# Nanobody mutations at the HypC interface

The target is HypC, a hydrogenase expression/formation protein from Sulfolobaceae, and the binder is a nanobody. All structures and binding effects described here are computed, and none has been measured.

Target sequence: MEYDPYDIAHVGKIIEIQGEEARVDFNGIIRNVKISLVNAKVGDYVLVHAGYAIKVLNAEEVEEDLKNKLKSLLSD

Starting nanobody: QVQLQESGGGLVQAGGSLRLSCAASGNVLNIYINGWYRQAPGKERELVASIFLYRYTNYADSVKGRFTISRDNAKNTVYLQMNSLKPEDTAVYYCAAFTSDVSISSGLDGELHPYWGQGTQVTVSS

Folding the sequences together gives this model.
Amino acid sequence: MEYDPYDIAHVGKIIEIQGEEARVDFNGIIRNVKISLVNAKVGDYVLVHAGYAIKVLNAEEVEEDLKNKLKSLLSD
Amino acid sequence: QVQLQESGGGLVQAGGSLRLSCAASGNVLNIYINGWYRQAPGKERELVASIFLYRYTNYADSVKGRFTISRDNAKNTVYLQMNSLKPEDTAVYYCAAFTSDVSISSGLDGELHPYWGQGTQVTVSS
Repeated sequence: MEYDPYDIAHVGKIIEIQGEEARVDFNGIIRNVKISLVNAKVGDYVLVHAGYAIKVLNAEEVEEDLKNKLKSLLSD
Repeated sequence: QVQLQESGGGLVQAGGSLRLSCAASGNVLNIYINGWYRQAPGKERELVASIFLYRYTNYADSVKGRFTISRDNAKNTVYLQMNSLKPEDTAVYYCAAFTSDVSISSGLDGELHPYWGQGTQVTVSS
């Protein structure tokens, strides 16, 4: 699998907010992320690029997308 | 790449309990789905339990109320607590992790990439 470093991002869950920074959980790896670009709350899932949260995600839509992808993967 | 290592299988009497563990290593940041699957001789592999986005759990009907999937974020380890075991739970249990590529232009746009453990035998005697 090749990555495009100019487009790489990660999804994480905000577990704590301290001013304009947040602790974000990436599957057990916790990092400080700047949230000055979004209106986010503890418990939100965010798209993170270059140390910044750039989008607040709708968790139910993300879960449904993942379920559909998994169903497609396993039905081949 | 992701490497998965199961442990905790074995022989147990009906009514007993086991806890399976699945430790993940390697590039774990993009794992958005973890699962436990099982396969008994002569049967197809079936989902036992899964967890999505570190939060949303699903269970096969045959194990609801008896099995619990959980994870320890600090150890990057997923567990399957198996209580009230029955002979029909006898199978090889596989942990699975599914990664997705994420991009700023499209979010979770990539296909899932599967990783499987080697399997651990669970045998429930009557």

Numbering is sequential along each chain, without an antibody scheme. The nanobody's CDR1 lies against target His10, Val11 and Asn27, while CDR2 sits between target Tyr45 and the helix carrying Glu63, Leu66 and Leu70. CDR3 hydrogen-bonds to target Asp7 and Ala9 and also covers Lys69, Leu70 and Leu73 on that helix.

Each step mutates the reference, the best nanobody so far, and is compared with it.

## The target helix and CDR1

Step 1, F98L in CDR3, scores below the reference. Phe98 rests on target Leu70 and Leu73, and the leucine variant has no reliable placement. Leucine is also hydrophobic but may be too small to cover this patch.

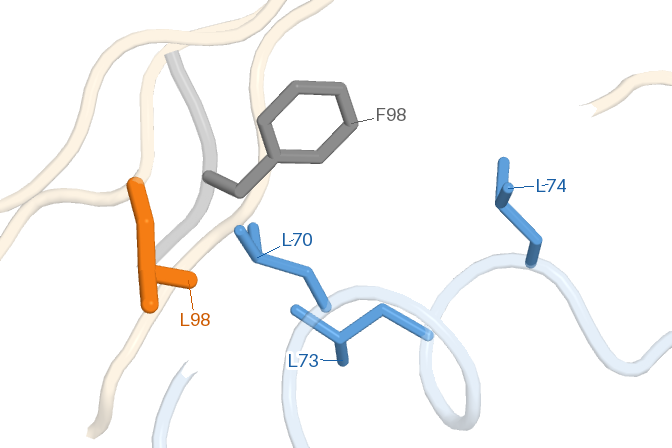
F98L beside target Leu70, Leu73 and Leu74, with the old side chain gray, the new one orange and target residues blue. Only one of the repeated predictions is pictured each time, with dashes for its possible hydrogen bonds; a bond that most other predictions lack is treated as absent in the text.

Step 2 pairs L29S in CDR1 with L112F in CDR3 and gives a poorer predicted binder. Leu29 packs against target His10, Phe26 and Ile29, and Leu112 against target Lys69 and Leu70. The variant's position is uncertain, and either mutation could be responsible.

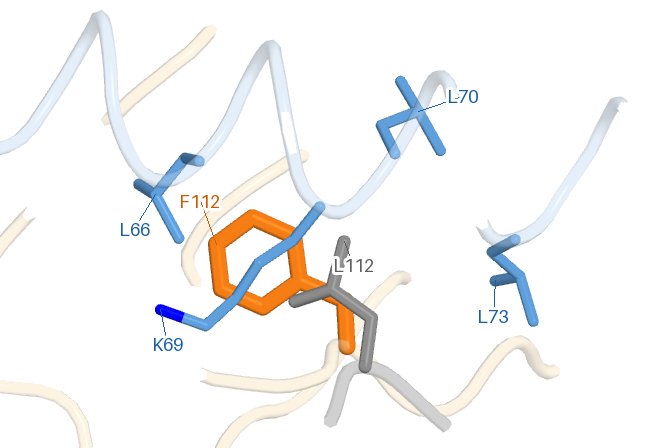
L112F near target Lys69, Leu70 and Leu73, overlaid on the earlier pose.

With P114W in CDR3, step 3 scores below the reference. Pro114 touches target Leu73, whereas the variant finds no dependable fit. Tryptophan may crowd the helix or remove a backbone constraint that proline supplies.

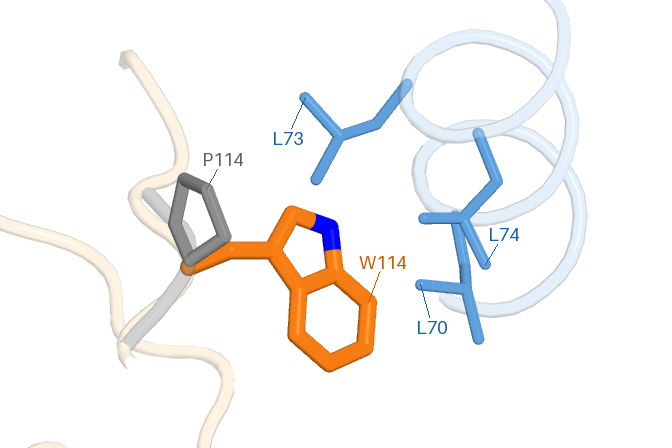
P114W near target Leu70, Leu73 and Leu74, overlaid on the earlier pose.

Step 4 combines N27F and I33F in CDR1, and the result is a poorer predicted binder. The nanobody's Asn27 has no steady contact, while Ile33 sits on target Leu66 and Leu70. A ring might be too bulky there, but the variant's pose is unresolved and the two effects cannot be separated.

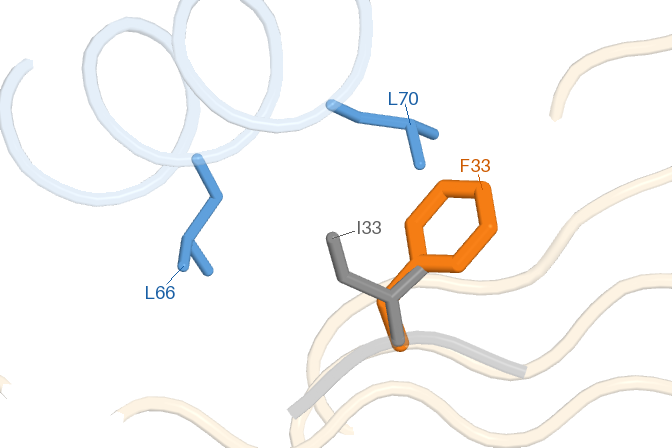
I33F against target Leu66 and Leu70, overlaid on the earlier pose.

N30R in CDR1, step 5, also scores below the reference. Asn30 hydrogen-bonds to target His10, and the arginine variant cannot be placed with confidence. A long, charged side chain may fit this spot badly.

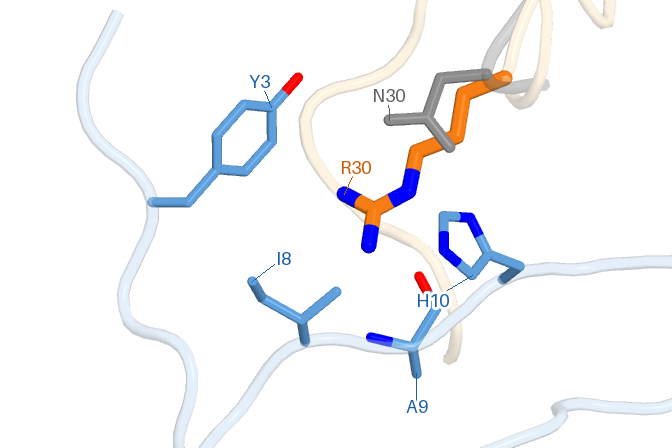
N30R near target Ile8, Ala9 and His10, overlaid on the earlier pose.

## CDR3 and CDR2 along the strands and helix

Step 6 introduces S100L and D101V in CDR3, scores above the reference and replaces it. Ser100 has no steady contact, but Leu100 packs on target Lys69, whose long hydrocarbon stem can suit a nonpolar neighbor. Asp101 only grazes target Tyr3, and Val101 only grazes target Ile8.

The backbones of nanobody Asp109 and Gly110 also gain hydrogen bonds to target Lys69, so the pair may help seat the loop. Nanobody Asn30 loses its bond to target His10, which suggests that this bond is dispensable.

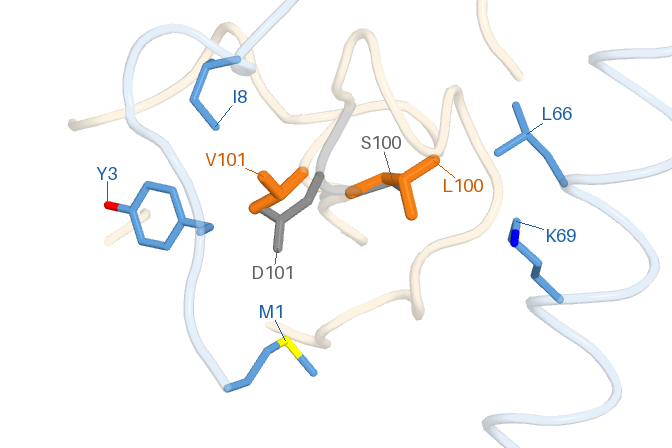
S100L and D101V with target Tyr3, Ile8, Leu66 and Lys69.

Step 7, L53E in CDR2 with S105K in CDR3, yields a much poorer predicted binder. Leu53 packs on target Tyr45, and Ser105 hydrogen-bonds to target Asp7 through both backbone and side chain. No trustworthy arrangement emerges for the variant. Charging a packing residue and lengthening a close hydrogen-bonding partner are both plausible causes.

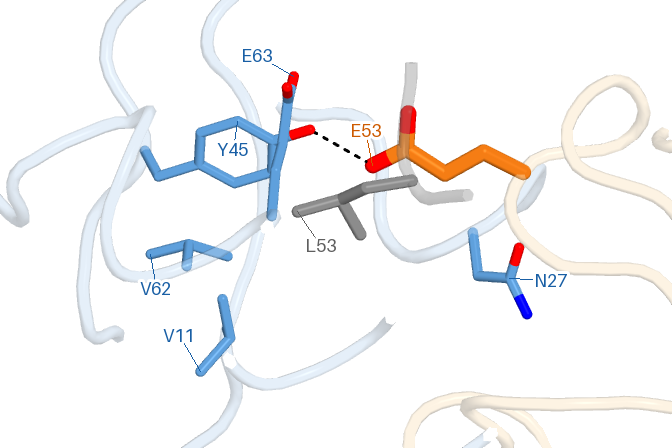
L53E among target Val11, Tyr45, Val62 and Glu63.

In step 8, F98S scores far below the reference. Serine offers little to replace the ring's contact with target Leu70 and Leu73, and the complex is poorly defined. Together with F98L, this suggests that the position needs a broad hydrophobic surface.

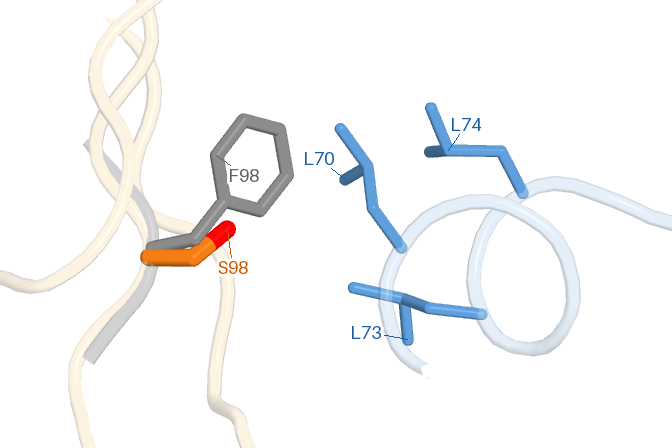
F98S near target Leu70, Leu73 and Leu74, overlaid on the earlier pose.

V102P and L112V, both in CDR3, make step 9 a much poorer predicted binder. Val102 packs on target Ala9 and shares a backbone hydrogen bond with it, while Leu112 lies on target Lys69 and Leu70. Proline lacks a backbone NH and valine is shorter than leucine, so either could explain why the variant has no settled position.

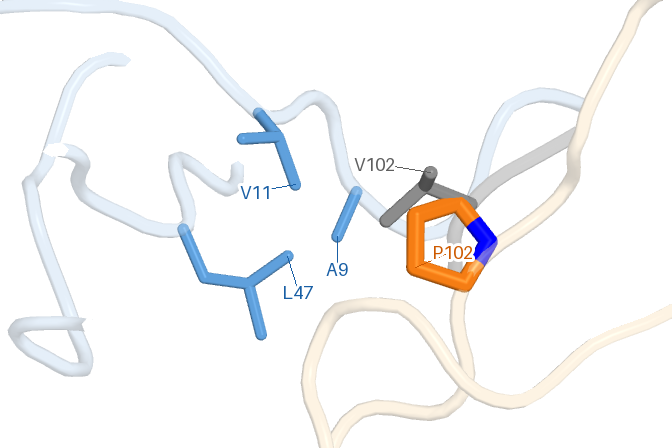
V102P beside target Ala9, Val11 and Leu47.

Step 10 makes Y54V and Y56W in CDR2 and scores far below the reference. In that reference, Tyr54 packs on target Tyr45 and Ala59, and Tyr56 on target Glu63. Shrinking one side chain while enlarging the other may spoil the loop's fit, though the modelled complex is too uncertain to show this.

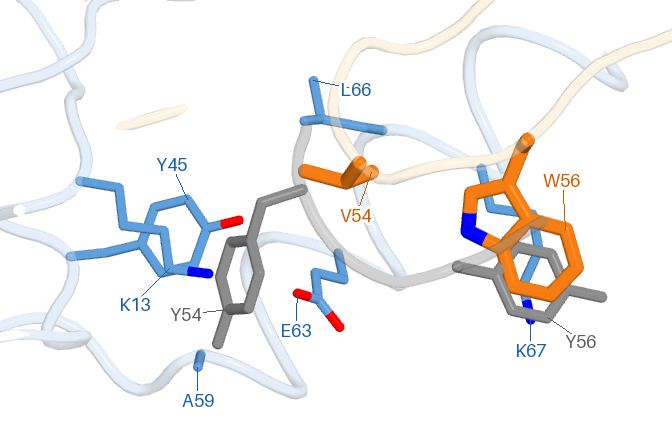
Y54V and Y56W near target Tyr45, Ala59 and Glu63.

Step 11, L29A in CDR1 with Y56F in CDR2, is a better predicted binder and becomes the reference. Ala29 gives up leucine's packing and just brushes target Phe26, Asn27 and Ile29. Phe56 keeps the contact with target Glu63 and adds Ala59 and Glu60.

Nearby, nanobody Leu53 gains packing on target Val62, Tyr54 on target Asn27, and Asn58 forms a hydrogen bond to target Lys67. Dropping the hydroxyl may let CDR2 settle against the helix, although the smaller residue at 29 could matter as much.

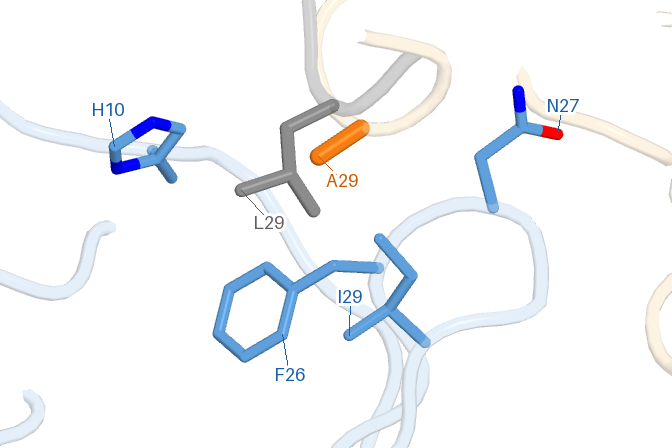
L29A beside target His10, Phe26, Asn27 and Ile29.

## CDR3 around target Asp7, Ala9 and Lys69

L112R, step 12, scores far below the reference. Leu112 packs on target Lys69 and Leu70, and the arginine variant has no convincing docked position. A positive charge probably sits badly between a lysine and a hydrophobic side chain.

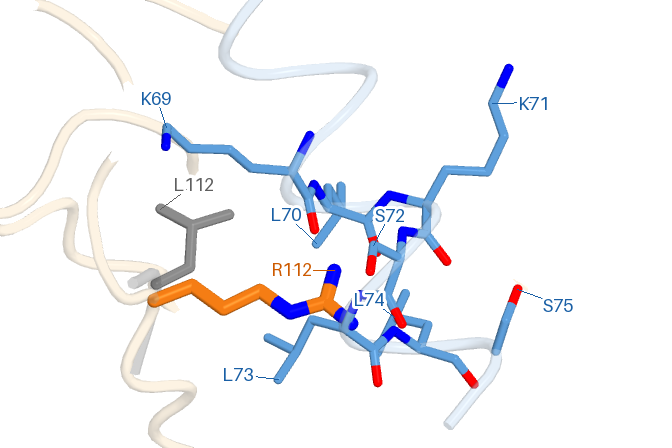
L112R near target Lys69, Leu70 and Leu73, overlaid on the earlier pose.

Step 13, S105N, scores about level with the reference, which stays in place. Asn105 keeps a side-chain hydrogen bond to target Asp7, but the backbone bonds to Asp7 from this position and from nanobody Ile104 disappear. Nanobody Asn30 regains its bond to target His10. Another short polar side chain appears to be tolerated.

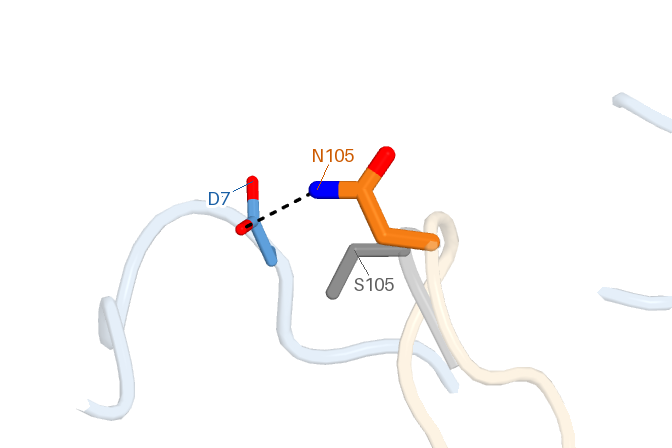
S105N beside target Asp7.

Combining L100F and S105Q in step 14 produces a much poorer predicted binder. Leu100 lies on target Lys69 and Ser105 bonds to target Asp7, but neither replacement can be located reliably. Both add bulk, and either might push CDR3 out of place.

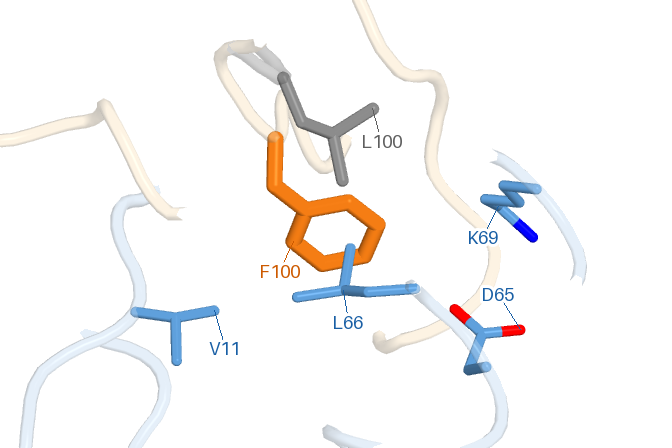
L100F near target Val11, Asp65, Leu66 and Lys69.

Step 15, V102M, scores below the reference. Methionine keeps the backbone bond to target Ala9 and the packing on Val11, but trades packing on Ala9 for Leu47. Nanobody Leu108 gains contact with target Val62, while nanobody Asn58, Asn73 and Asp109 lose hydrogen bonds to target Lys67, Asp25 and Lys69, respectively. These scattered losses suggest that the longer side chain shifts the whole binder.

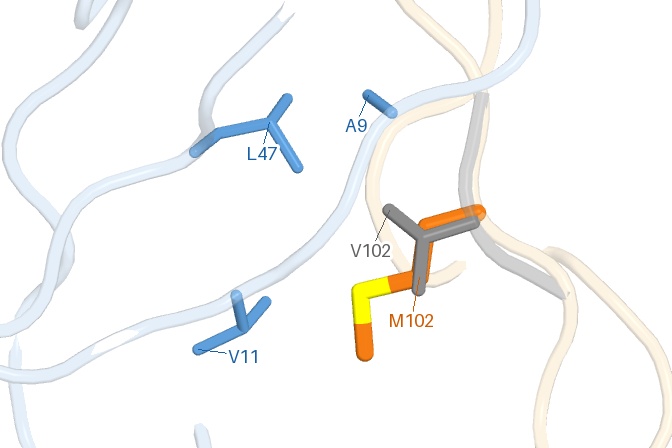
V102M with target Ala9, Val11 and Leu47.

## The CDR2 tip and the target's Val11 strand

Y54L with F56L in CDR2, step 16, is a poorer predicted binder. Tyr54 packs on target Asn27 and hydrogen-bonds to its backbone, whereas Leu54 lies on target Tyr45, Ala59, Val62 and Glu63. Leu56 exchanges the ring's packing on target Ala59, Glu60 and Glu63 for a backbone bond to Glu63 and contact with Lys67.

Nanobody Tyr32 also loses its bond to target Val11, and Phe52 its packing on target Glu63 and Leu70. Removing both rings seems to rearrange the loop at its neighbors' expense.

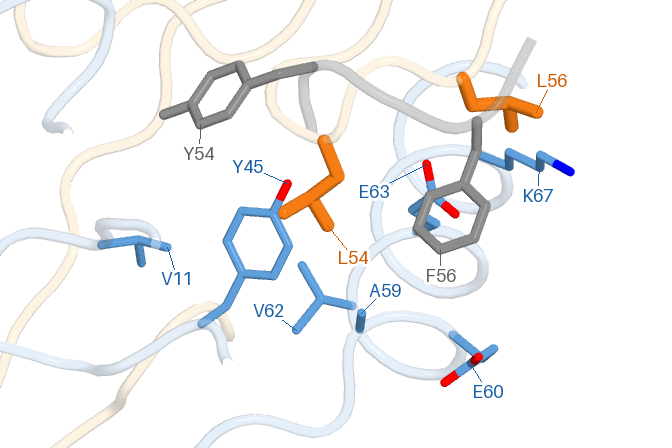
Y54L and F56L with target Tyr45, Ala59, Val62, Glu63 and Lys67.

Step 17, V102S in CDR3, scores far below the reference. Valine packs on target Ala9 and Val11, and the serine variant's placement is doubtful. Serine could still make the backbone bond, so the lost nonpolar contact or valine's preference for an extended backbone is the likelier cause.

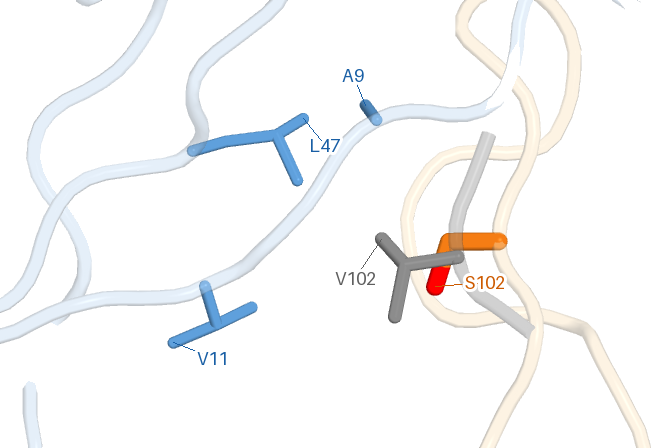
V102S beside target Ala9, Val11 and Leu47.

R55E in CDR2, step 18, scores above the reference and takes its place. Arg55 forms a salt bridge with target Glu60. Glu55 instead packs against target Lys13, forms a salt bridge with it and hydrogen-bonds to target Tyr45.

Nanobody Tyr54 gains a bond to the backbone of target Val11, Phe56 gains packing on target Tyr45, and Asn30 bonds to target His10 again. The charge reversal appears to anchor CDR2 more closely to the target's strands.

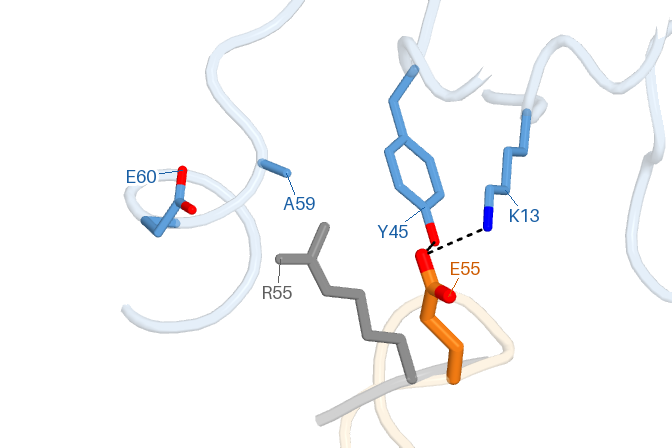
R55E with target Lys13, Tyr45, Ala59 and Glu60.

## The resulting interface

The best design carries L29A, R55E, Y56F, S100L and D101V. It is a far better predicted binder than the starting nanobody, and its interface is modelled with confidence. Ala29, Leu100 and Val101 make no steady target contact in this model, so any benefit from them may be indirect.

Best design: QVQLQESGGGLVQAGGSLRLSCAASGNVANIYINGWYRQAPGKERELVASIFLYEFTNYADSVKGRFTISRDNAKNTVYLQMNSLKPEDTAVYYCAAFTLVVSISSGLDGELHPYWGQGTQVTVSS

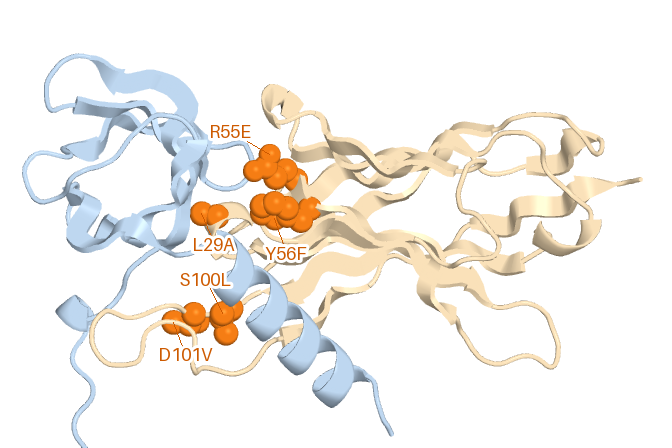
The whole complex, with the target pale blue, the nanobody pale orange and side chains that differ from the start as orange spheres.

Along the target's Leu66 to Leu74 stretch, the predictions favor hydrophobic cover: a broad ring at nanobody position 98, leucine at 112 and proline at 114, supported by Ile33 and Phe52. Near target Ala9 and Val11 they favor a compact, nonpolar valine at 102. Target Asp7 is served by the backbone of nanobody Ile104 and a short polar residue at 105.

In CDR2, the predictions favor glutamate at 55 facing target Lys13 and Tyr45. The preferred setting has leucine at 53 and aromatic residues at 54 and 56, though these positions are tested only in pairs of mutations.

The changes to avoid, on these predictions, are leucine or serine at 98, methionine or serine at 102, tryptophan at 114, and arginine at 30 or 112.